The target was a type IV secretion system protein from an unclassified Bartonella, possibly a single domain of it: MRNWLIGARTVYVDMRAEQDLINQTYSMTLPQSPAYRMLVEYHQQNDPYSRSANETVEVQVNAVIAISDDTWQIEWTETTRARTGAVNETKLWQATATVILATPKTEQQMMSNPIGLFVKQFAWTPRL

The starting binder was a nanobody of 121 residues: QVQLQESGGGLVQAGGSLRLSCAASGRTDSIEAMGWFRQAPGKEREFVAAIFWDSGSTNYADSVKGRFTISRDNAKNTVYLQMNSLKPEDTAVYYCAADGSESPVNRKYYWGQGTQVTVSS

In silico complex, binder last:
């Protein structure tokens, strides 16, 4: 869960590292699920490759709390920096995520997520 | 880093049973799930069973449901595969795997060396 969230929210300057991170995050996201649709929509509206031209986002996970057999609460801090290194924003976030164990369906999933741990549904929101 | 060591493989007659063990050592506090895989000669490695570490929730390949049981002992950092009603088509090298990546940029699944299971007719 920690790595899925970091992958979804981090913006690196290095485009290769960002692409690898995004690919790993989608390999842990269940195809044809609410989580997959929401993540695609989020990245379409907040394209990390376009964002990296102007900023970086660093994710510090503060807590990962199992609230049931298949549902986690995750709390993290995002630090957004300009390319100069100046901090533009620090913001607290929280999420709930539901996971499932499923047989990997594709060769890419077998290579990158052989155990078949997938995020099926999530919701995240800023904290005040 | 996590190291995985399988044991319990061997030769067994069809209809027999074997119990595989996989002990995890090293940085095991990051393990979220563990599983068993197998690879027969000339075939691709296939999923057998997985267990979610904290909840104990399980998933099985259809070909082994009702015959194989995955279980865990969190205190020993060990996962087991109880294989009953074995068939010749269960003959394969069985691999243990763990999802215990510590970093999103260095995501890594850990694999054991494998243990041979041979089921004679």
């Amino acid at each position: 869960m920690r790595n899925w969230l970091i992958g979804a929210r981090t913006v690196y300057v290095d485009m290769r590292a960002e692409q690898d991170l995004i690919n790993q995050t989608y390999s842990m996201t269940l195809p044809q699920s609410p989580a997959y649709r929401m993540l695609v929509e989020y990245h379409q509206q907040n394209d990390p490759y376009s964002r990296s031209a102007n900023e970086t986002v660093e994710v510090q996970v503060n807590a990962v709390i199992a609230i049931s057999d298949d549902t986690w609460q995750i709390e993290w801090t995002e630090t957004t920096r300009a390319r100069t290194g100046a901090v533009n924003e620090t913001k607290l976030w929280q999420a709930t995520a539901t996971v499932i164990l499923a047989t990997p369906k594709t060769e890419q999933q077998m290579m990158s997520n052989p155990i078949g741990l997938f995020v099926k549904q999530f919701a995240w929101t800023p904290r005040l | 880093q996590v190291q995985l060591q399988e044991s319990g493989g061997g030769l067994v007659q069809a209809g027999g049973s074997l119990r595989l063990s996989c002990a995890a050592s090293g940085r095991t506090d990051s393990i979220e799930a563990m599983g068993w895989f197998r690879q027969a000669p000339g075939k691709e490695r296939e999923f057998v069973a997985a267990i979610f570490w904290d909840s104990g929730s399980t998933n099985y390949a259809d070909s082994v449901k009702g015959r194989f049981t995955i279980s865990r002992d969190n205190a020993k950092n060990t996962v087991y595969l109880q294989m009953n009603s074995l068939k010749p088509e269960d003959t394969a090298v069985y691999y243990c795997a763990a999802d215990g990546s510590e970093s999103p940029v260095n995501r890594k699944y850990y694999w054991g060396q494998g243990t041979q299971v041979t089921v004679s007719s």

The site combined the target's N-terminus, a helix carrying L21, Q24 and M28, a hydrophobic strand surface around W72, L101 and L117, and the loop from N113 to I115. Of the nanobody's three binding loops, CDR1 met the N-terminus, CDR2 lay on the strands, and CDR3 reached N3, the helix and the loop. Aromatic framework residues extended the interface. Computation, rather than experiment, supplied every structure and decided whether each change strengthened, weakened or maintained binding. Each variant was made from the best design so far, called the current lead, and compared with it.

## Variant 1: S57D + S101A

Binder S57 in CDR2 only grazed target D69 and L101, while S101 in CDR3 hydrogen-bonded to target N3 through its backbone. With both mutated, predicted affinity was lower, and the starting design remained the current lead. No reliable pose emerged. An aspartate near target D69 could cause charge repulsion, but the two mutations were not separated.

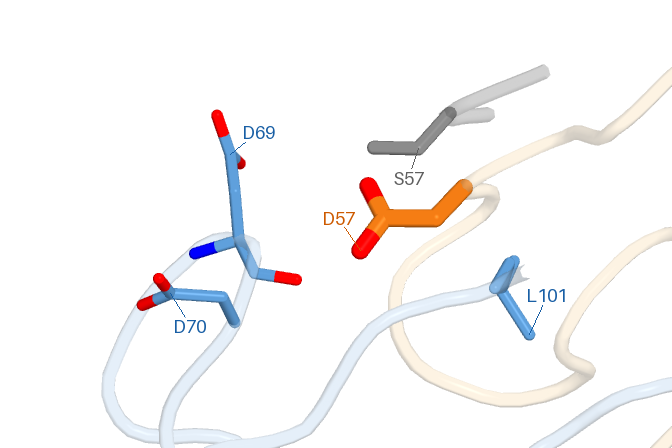
S57D near target D69, D70 and L101, with the old side chain gray, the new one orange and target residues blue. The close-ups each come from a single predicted structure, whose polar contacts are dashed; the description keeps to bonds found in a majority of the models.

## Variant 2: S101L + P104A

Both mutations fell in CDR3, where S101 made its backbone bond to target N3 and binder P104 rested against target N3, I6 and L21. Predicted affinity was higher, and both were carried forward.

The new leucine packed against N3, whereas the alanine only brushed I6. Elsewhere, binder D54 gained contact with target W72, and binder R107 gained packing on target N3 and a backbone hydrogen bond to Q24. Binder Y109 lost its bond to the target S112 backbone. Added nonpolar surface and removal of proline's constraint may together have let the loop resettle.

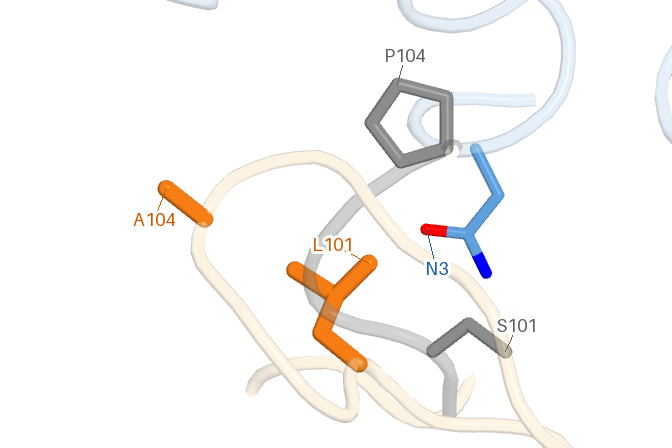
S101L + P104A beside target N3.

## Variant 3: A97W

A97, at the base of CDR3, made marginal contact with target I115. Tryptophan here gave far lower predicted affinity and was dropped. The complex could not be modelled with confidence, but a light contact need not mean spare room, and the large indole probably did not fit.

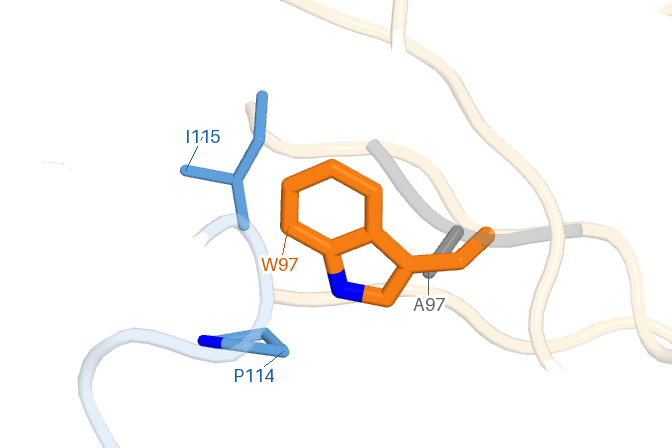
A97W next to target P114 and I115.

## Variant 4: E32L + L101V

E32 in CDR1 hydrogen-bonded to the backbone of target M1 and R2 and leaned on M1, while binder L101 packed against target N3. The pair lowered predicted affinity and was not kept. There was no dependable structure to inspect. Leucine cannot reproduce glutamate's side-chain hydrogen bonds, and valine has less reach than leucine, so either mutation could have contributed.

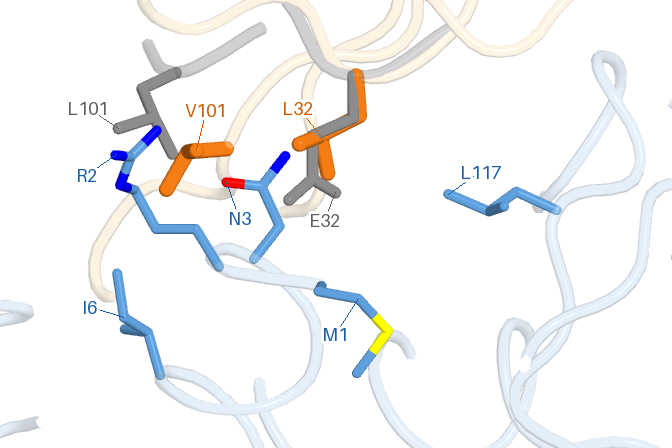
E32L + L101V with target M1, R2, N3, I6 and L117.

## Variant 5: A104I + Y109M

In CDR3, A104 lightly touched target I6, and Y109 lay across target N113, P114 and I115, hydrogen-bonding to N113. Predicted affinity fell far below that of the current lead, and the binding pose was uncertain. Methionine lacks tyrosine's flat ring and hydroxyl, which plausibly mattered, although the bulkier isoleucine might also have disturbed the loop.

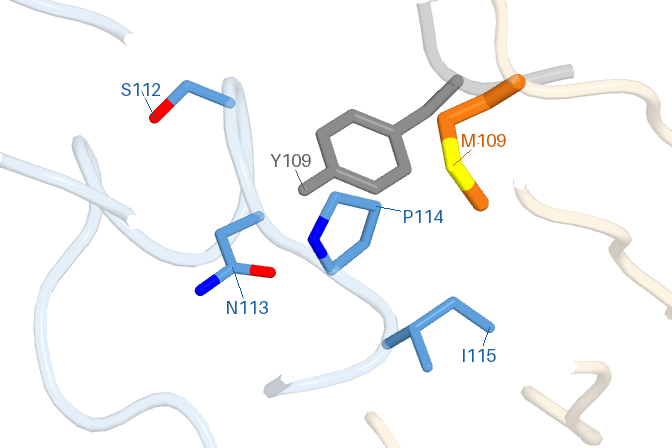
Y109M against target S112, N113, P114 and I115.

## Variant 6: V105W

Binder V105 in CDR3 sat against target I6 and Y12. Enlarging it to tryptophan made predicted affinity much lower, so valine stayed. No convincing pose was found. Since both residues are hydrophobic, size and shape were the likelier problem.

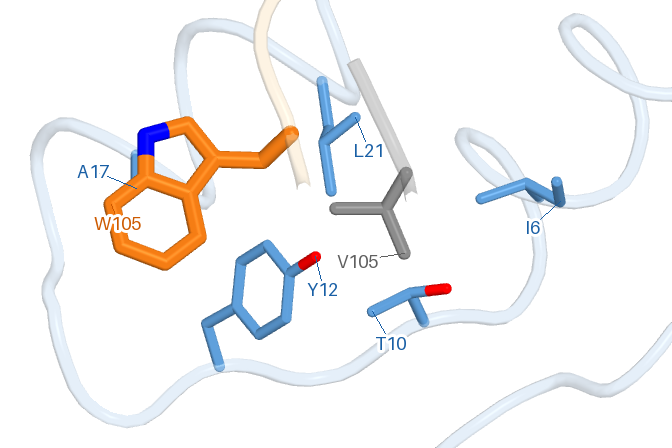
V105W among target I6, T10, Y12, A17 and L21.

## Variant 7: R107P

R107 in CDR3 contacted target N3, Q24 and M28, with a backbone hydrogen bond to Q24. This single mutation gave higher predicted affinity, and the variant became the current lead.

Proline packed against target N3, L21 and Q24 without that hydrogen bond. In CDR1, S30 gained a backbone hydrogen bond to target R2, and E32 formed a salt bridge with the same arginine. A compact nonpolar ring may have suited the helix surface near L21 while stiffening CDR3. The changes in CDR1 showed that a mutation's modelled effects can extend beyond its own loop.

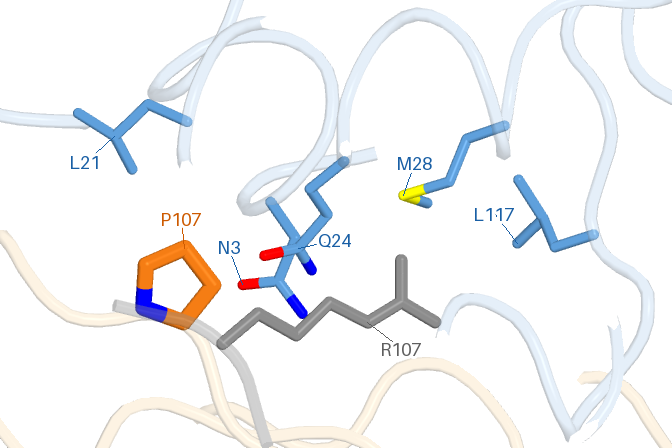
R107P with target N3, L21, Q24, M28 and L117.

## Variant 8: Y109G

Binder Y109 still covered target N113, P114 and I115. Without its side chain, predicted affinity was far lower, and the mutation was discarded. The binder could not be placed reliably. Glycine offers little packing surface and loosens the backbone, and this result, consistent with variant 5, suggested that the tyrosine anchored CDR3 on the target loop.

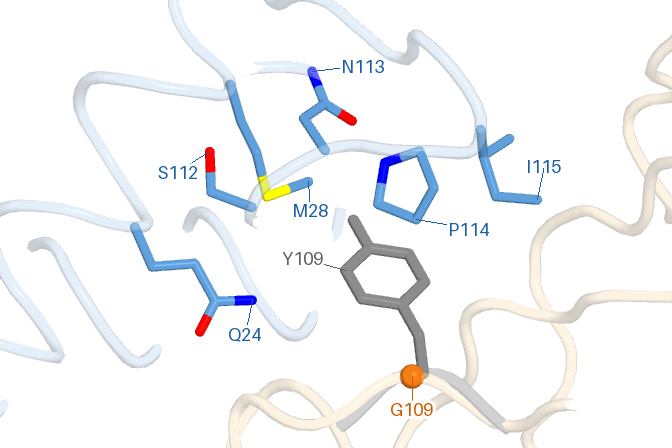
Y109G near target Q24, M28 and S112 through I115.

## Variant 9: D54Y + P107N

D54 in CDR2 skimmed target A66 and W72, while binder P107 rested on target N3, L21 and Q24. The variant had much lower predicted affinity, leaving the current lead in place.

The tyrosine packed against W72. The asparagine hydrogen-bonded to target N3 and the S112 backbone, and it met Q24 through both packing and a backbone hydrogen bond. These contacts did not explain the loss. Proline's rigidity may have been missed, and new hydrogen bonds do not always repay the cost of removing polar groups from water.

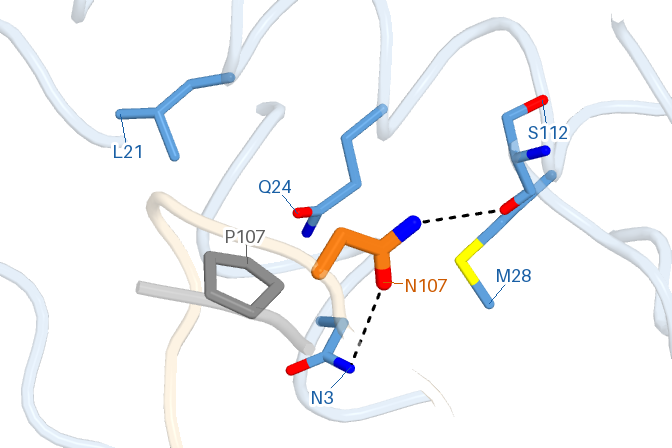
P107N with target N3, L21, Q24, M28 and S112.

## Variant 10: G100V

G100 in CDR3 scarcely reached target N3. Valine lowered predicted affinity sharply and was rejected, with no trustworthy pose to examine. Glycine can adopt backbone angles that a branched residue strongly disfavors, so it may have been needed to shape the loop.

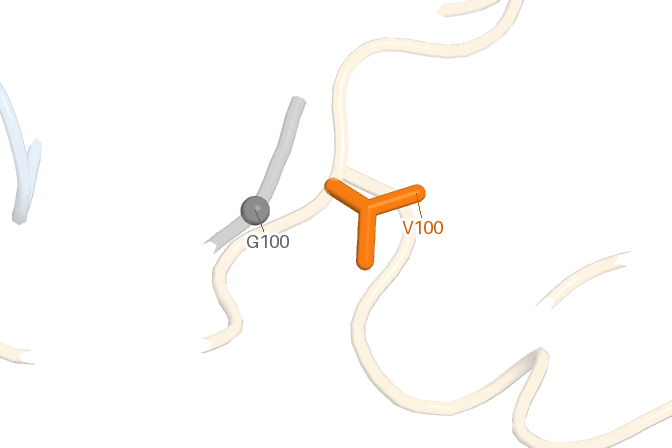
G100V, with no target residue close enough to be drawn.

## Variant 11: N59Q + D99N

N59 in CDR2 lay against target L101 and A102 and hydrogen-bonded to T103, while D99 in CDR3 just touched target N3. Predicted affinity was far lower, and neither mutation was retained. The new contacts could not be established. Even conservative mutations can matter: glutamine's extra carbon might have misplaced the amide, or losing aspartate's charge might have unsettled CDR3.

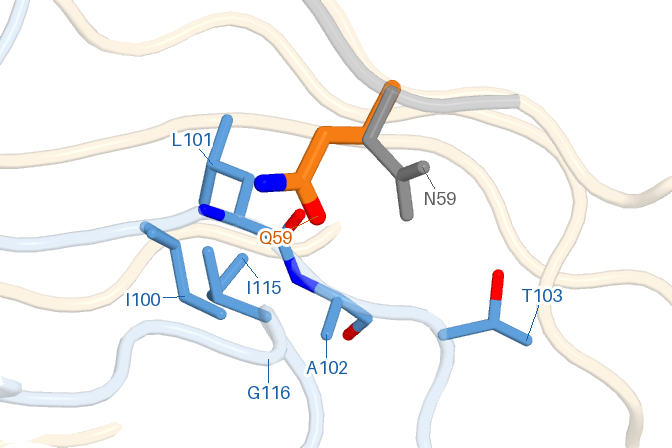
N59Q near target L101, A102, T103 and I115.

## Variant 12: S30E + S57R

Binder S30 hydrogen-bonded to target R2 through its backbone, and binder S57 lay at the fringe of target D69 and L101. Predicted affinity was essentially unchanged, so the current lead stood.

Glutamate preserved the backbone bond, which needs no particular side chain, and arginine packed against D69. Binder N106 gained a hydrogen bond to target Y12, and binder P107 reached target I6. Meanwhile, binder S55 and V105 lost their packing on D69 and Y12, respectively. The gains and losses may have cancelled.

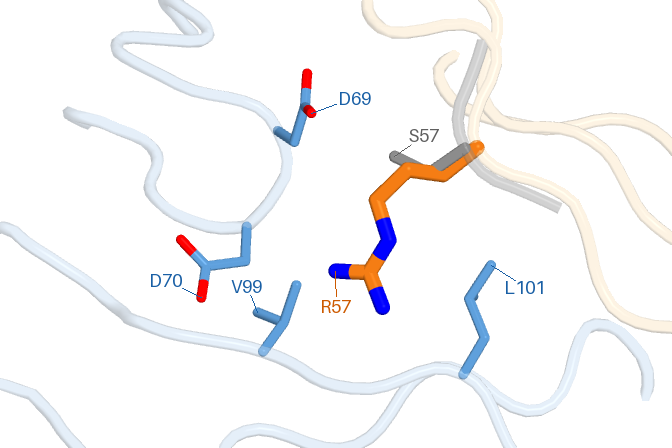
S57R beside target D69, D70, V99 and L101.

## Variant 13: S30D + E32V

In CDR1, S30 made its backbone bond to target R2. Nearby E32 packed against target M1, hydrogen-bonded to the M1 and R2 backbone, and paired with R2's positive charge. Much lower predicted affinity ruled this variant out, and its pose was unresolved. Valine can supply neither the salt bridge nor side-chain hydrogen bonds. That explanation also fitted variant 4, though E32 was never mutated alone.

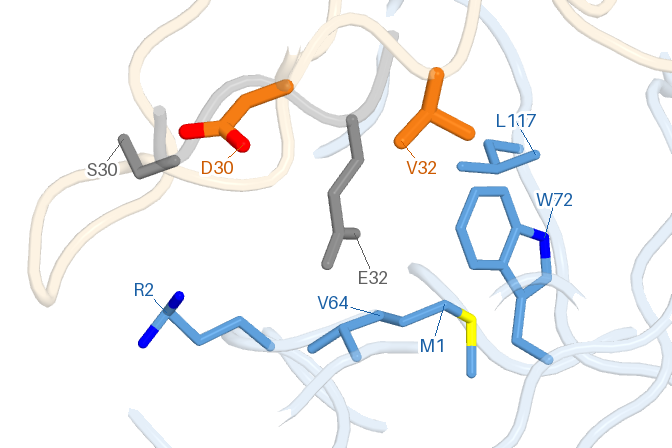
S30D + E32V with target M1, R2, V64, W72 and L117.

## Variant 14: S55L + N59F

In CDR2, S55 rested on target D69, and N59 contacted target L101 and A102 while hydrogen-bonding to T103. Predicted affinity came out far lower, and both original residues stayed. Modelling gave no secure arrangement. Leucine beside a charged aspartate could have been unfavorable, as could a bulky phenylalanine unable to make the T103 bond.

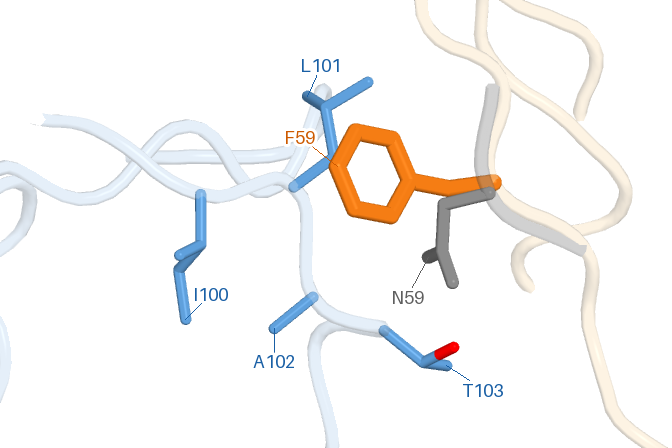
N59F alongside target I100, L101, A102 and T103.

## Variant 15: F52L + S103Y

F52 in CDR2 spread over target W72, V99, L101 and L117, whereas S103 in CDR3 had no consistent target contact. Together the mutations produced higher predicted affinity, and both entered the current lead.

Leucine kept only the contacts with target L101 and L117, and the tyrosine found no steady partner on the target. However, binder A33, A50 and V105 gained packing on target I115, L101 and A17, respectively. A smaller hydrophobic residue may have let its neighbors approach more closely, though an indirect effect of the tyrosine on CDR3 could not be excluded.

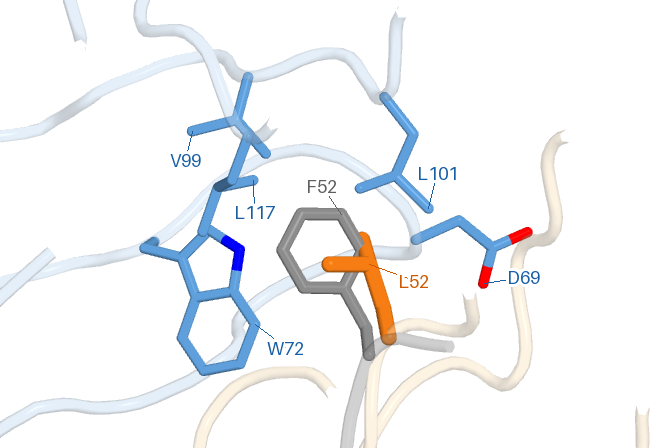
F52L among target D69, W72, V99, L101 and L117.

## Variant 16: D54E + D99L

Binder D54 lay against target W72, and binder D99 grazed target I115. Predicted affinity was much lower, and the pair was set aside.

Glutamate still contacted W72, while leucine made only glancing contacts with target N3, M28, I115 and L117. Binder P107 gained packing on M28, but binder E32 lost its salt bridge to target R2, and binder A33 and V105 lost their recently gained contacts. As in variant 11, removing D99 may have altered the loop, although neither variant isolated that change.

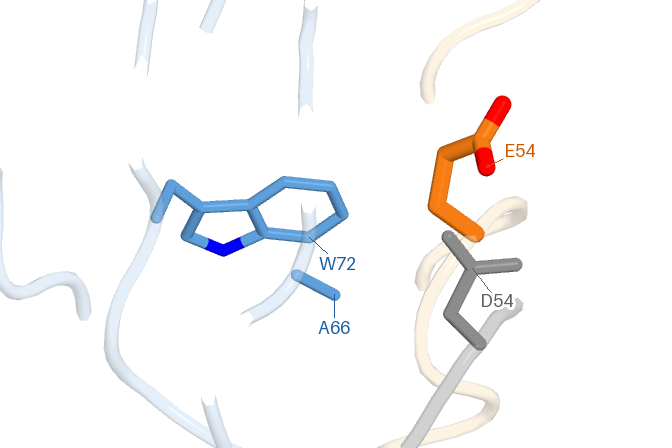
D54E next to target A66 and W72.

## The resulting design

The best design overall carried F52L + S101L + S103Y + P104A + R107P: QVQLQESGGGLVQAGGSLRLSCAASGRTDSIEAMGWFRQAPGKEREFVAAILWDSGSTNYADSVKGRFTISRDNAKNTVYLQMNSLKPEDTAVYYCAADGLEYAVNPKYYWGQGTQVTVSS

Its predicted affinity was far higher than that of the starting nanobody, and its interface was modelled with moderate confidence.

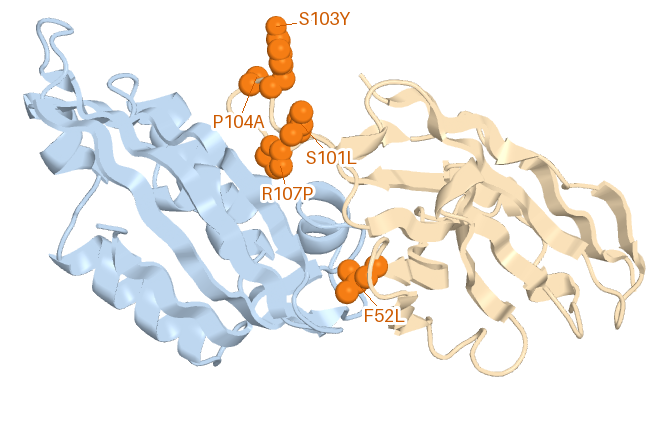
The whole final complex, with the target pale blue, the binder pale orange and side chains that differ from the start as orange spheres.

The predictions favored aromatic cover for the target loop around P114, supplied by binder Y109 together with the untested framework residues F37 and W111. They also favored keeping specific polar partners: glutamate at binder position 32 for target M1 and R2, and asparagine at 59 for target T103, although that evidence came from paired mutations.

Elsewhere, the preferred binder residues were mostly modest in size and nonpolar. Valine at 105 and proline at 107 faced the target helix, each supported by a single mutation. Leucine at 52 on target L101 and L117, leucine at 101 near the target N-terminus, and alanine at 104 all arrived in favorable pairs.

The predictions argued against adding bulk at binder A97, G100 or V105 and against removing the Y109 ring. Less certainly, they disfavored replacing binder D54 or D99. Overall, they favored a binder that kept its polar anchors and loop-shaping residues and fitted closely, while extra bulk or extra hydrogen bonds alone were no assurance of higher predicted affinity.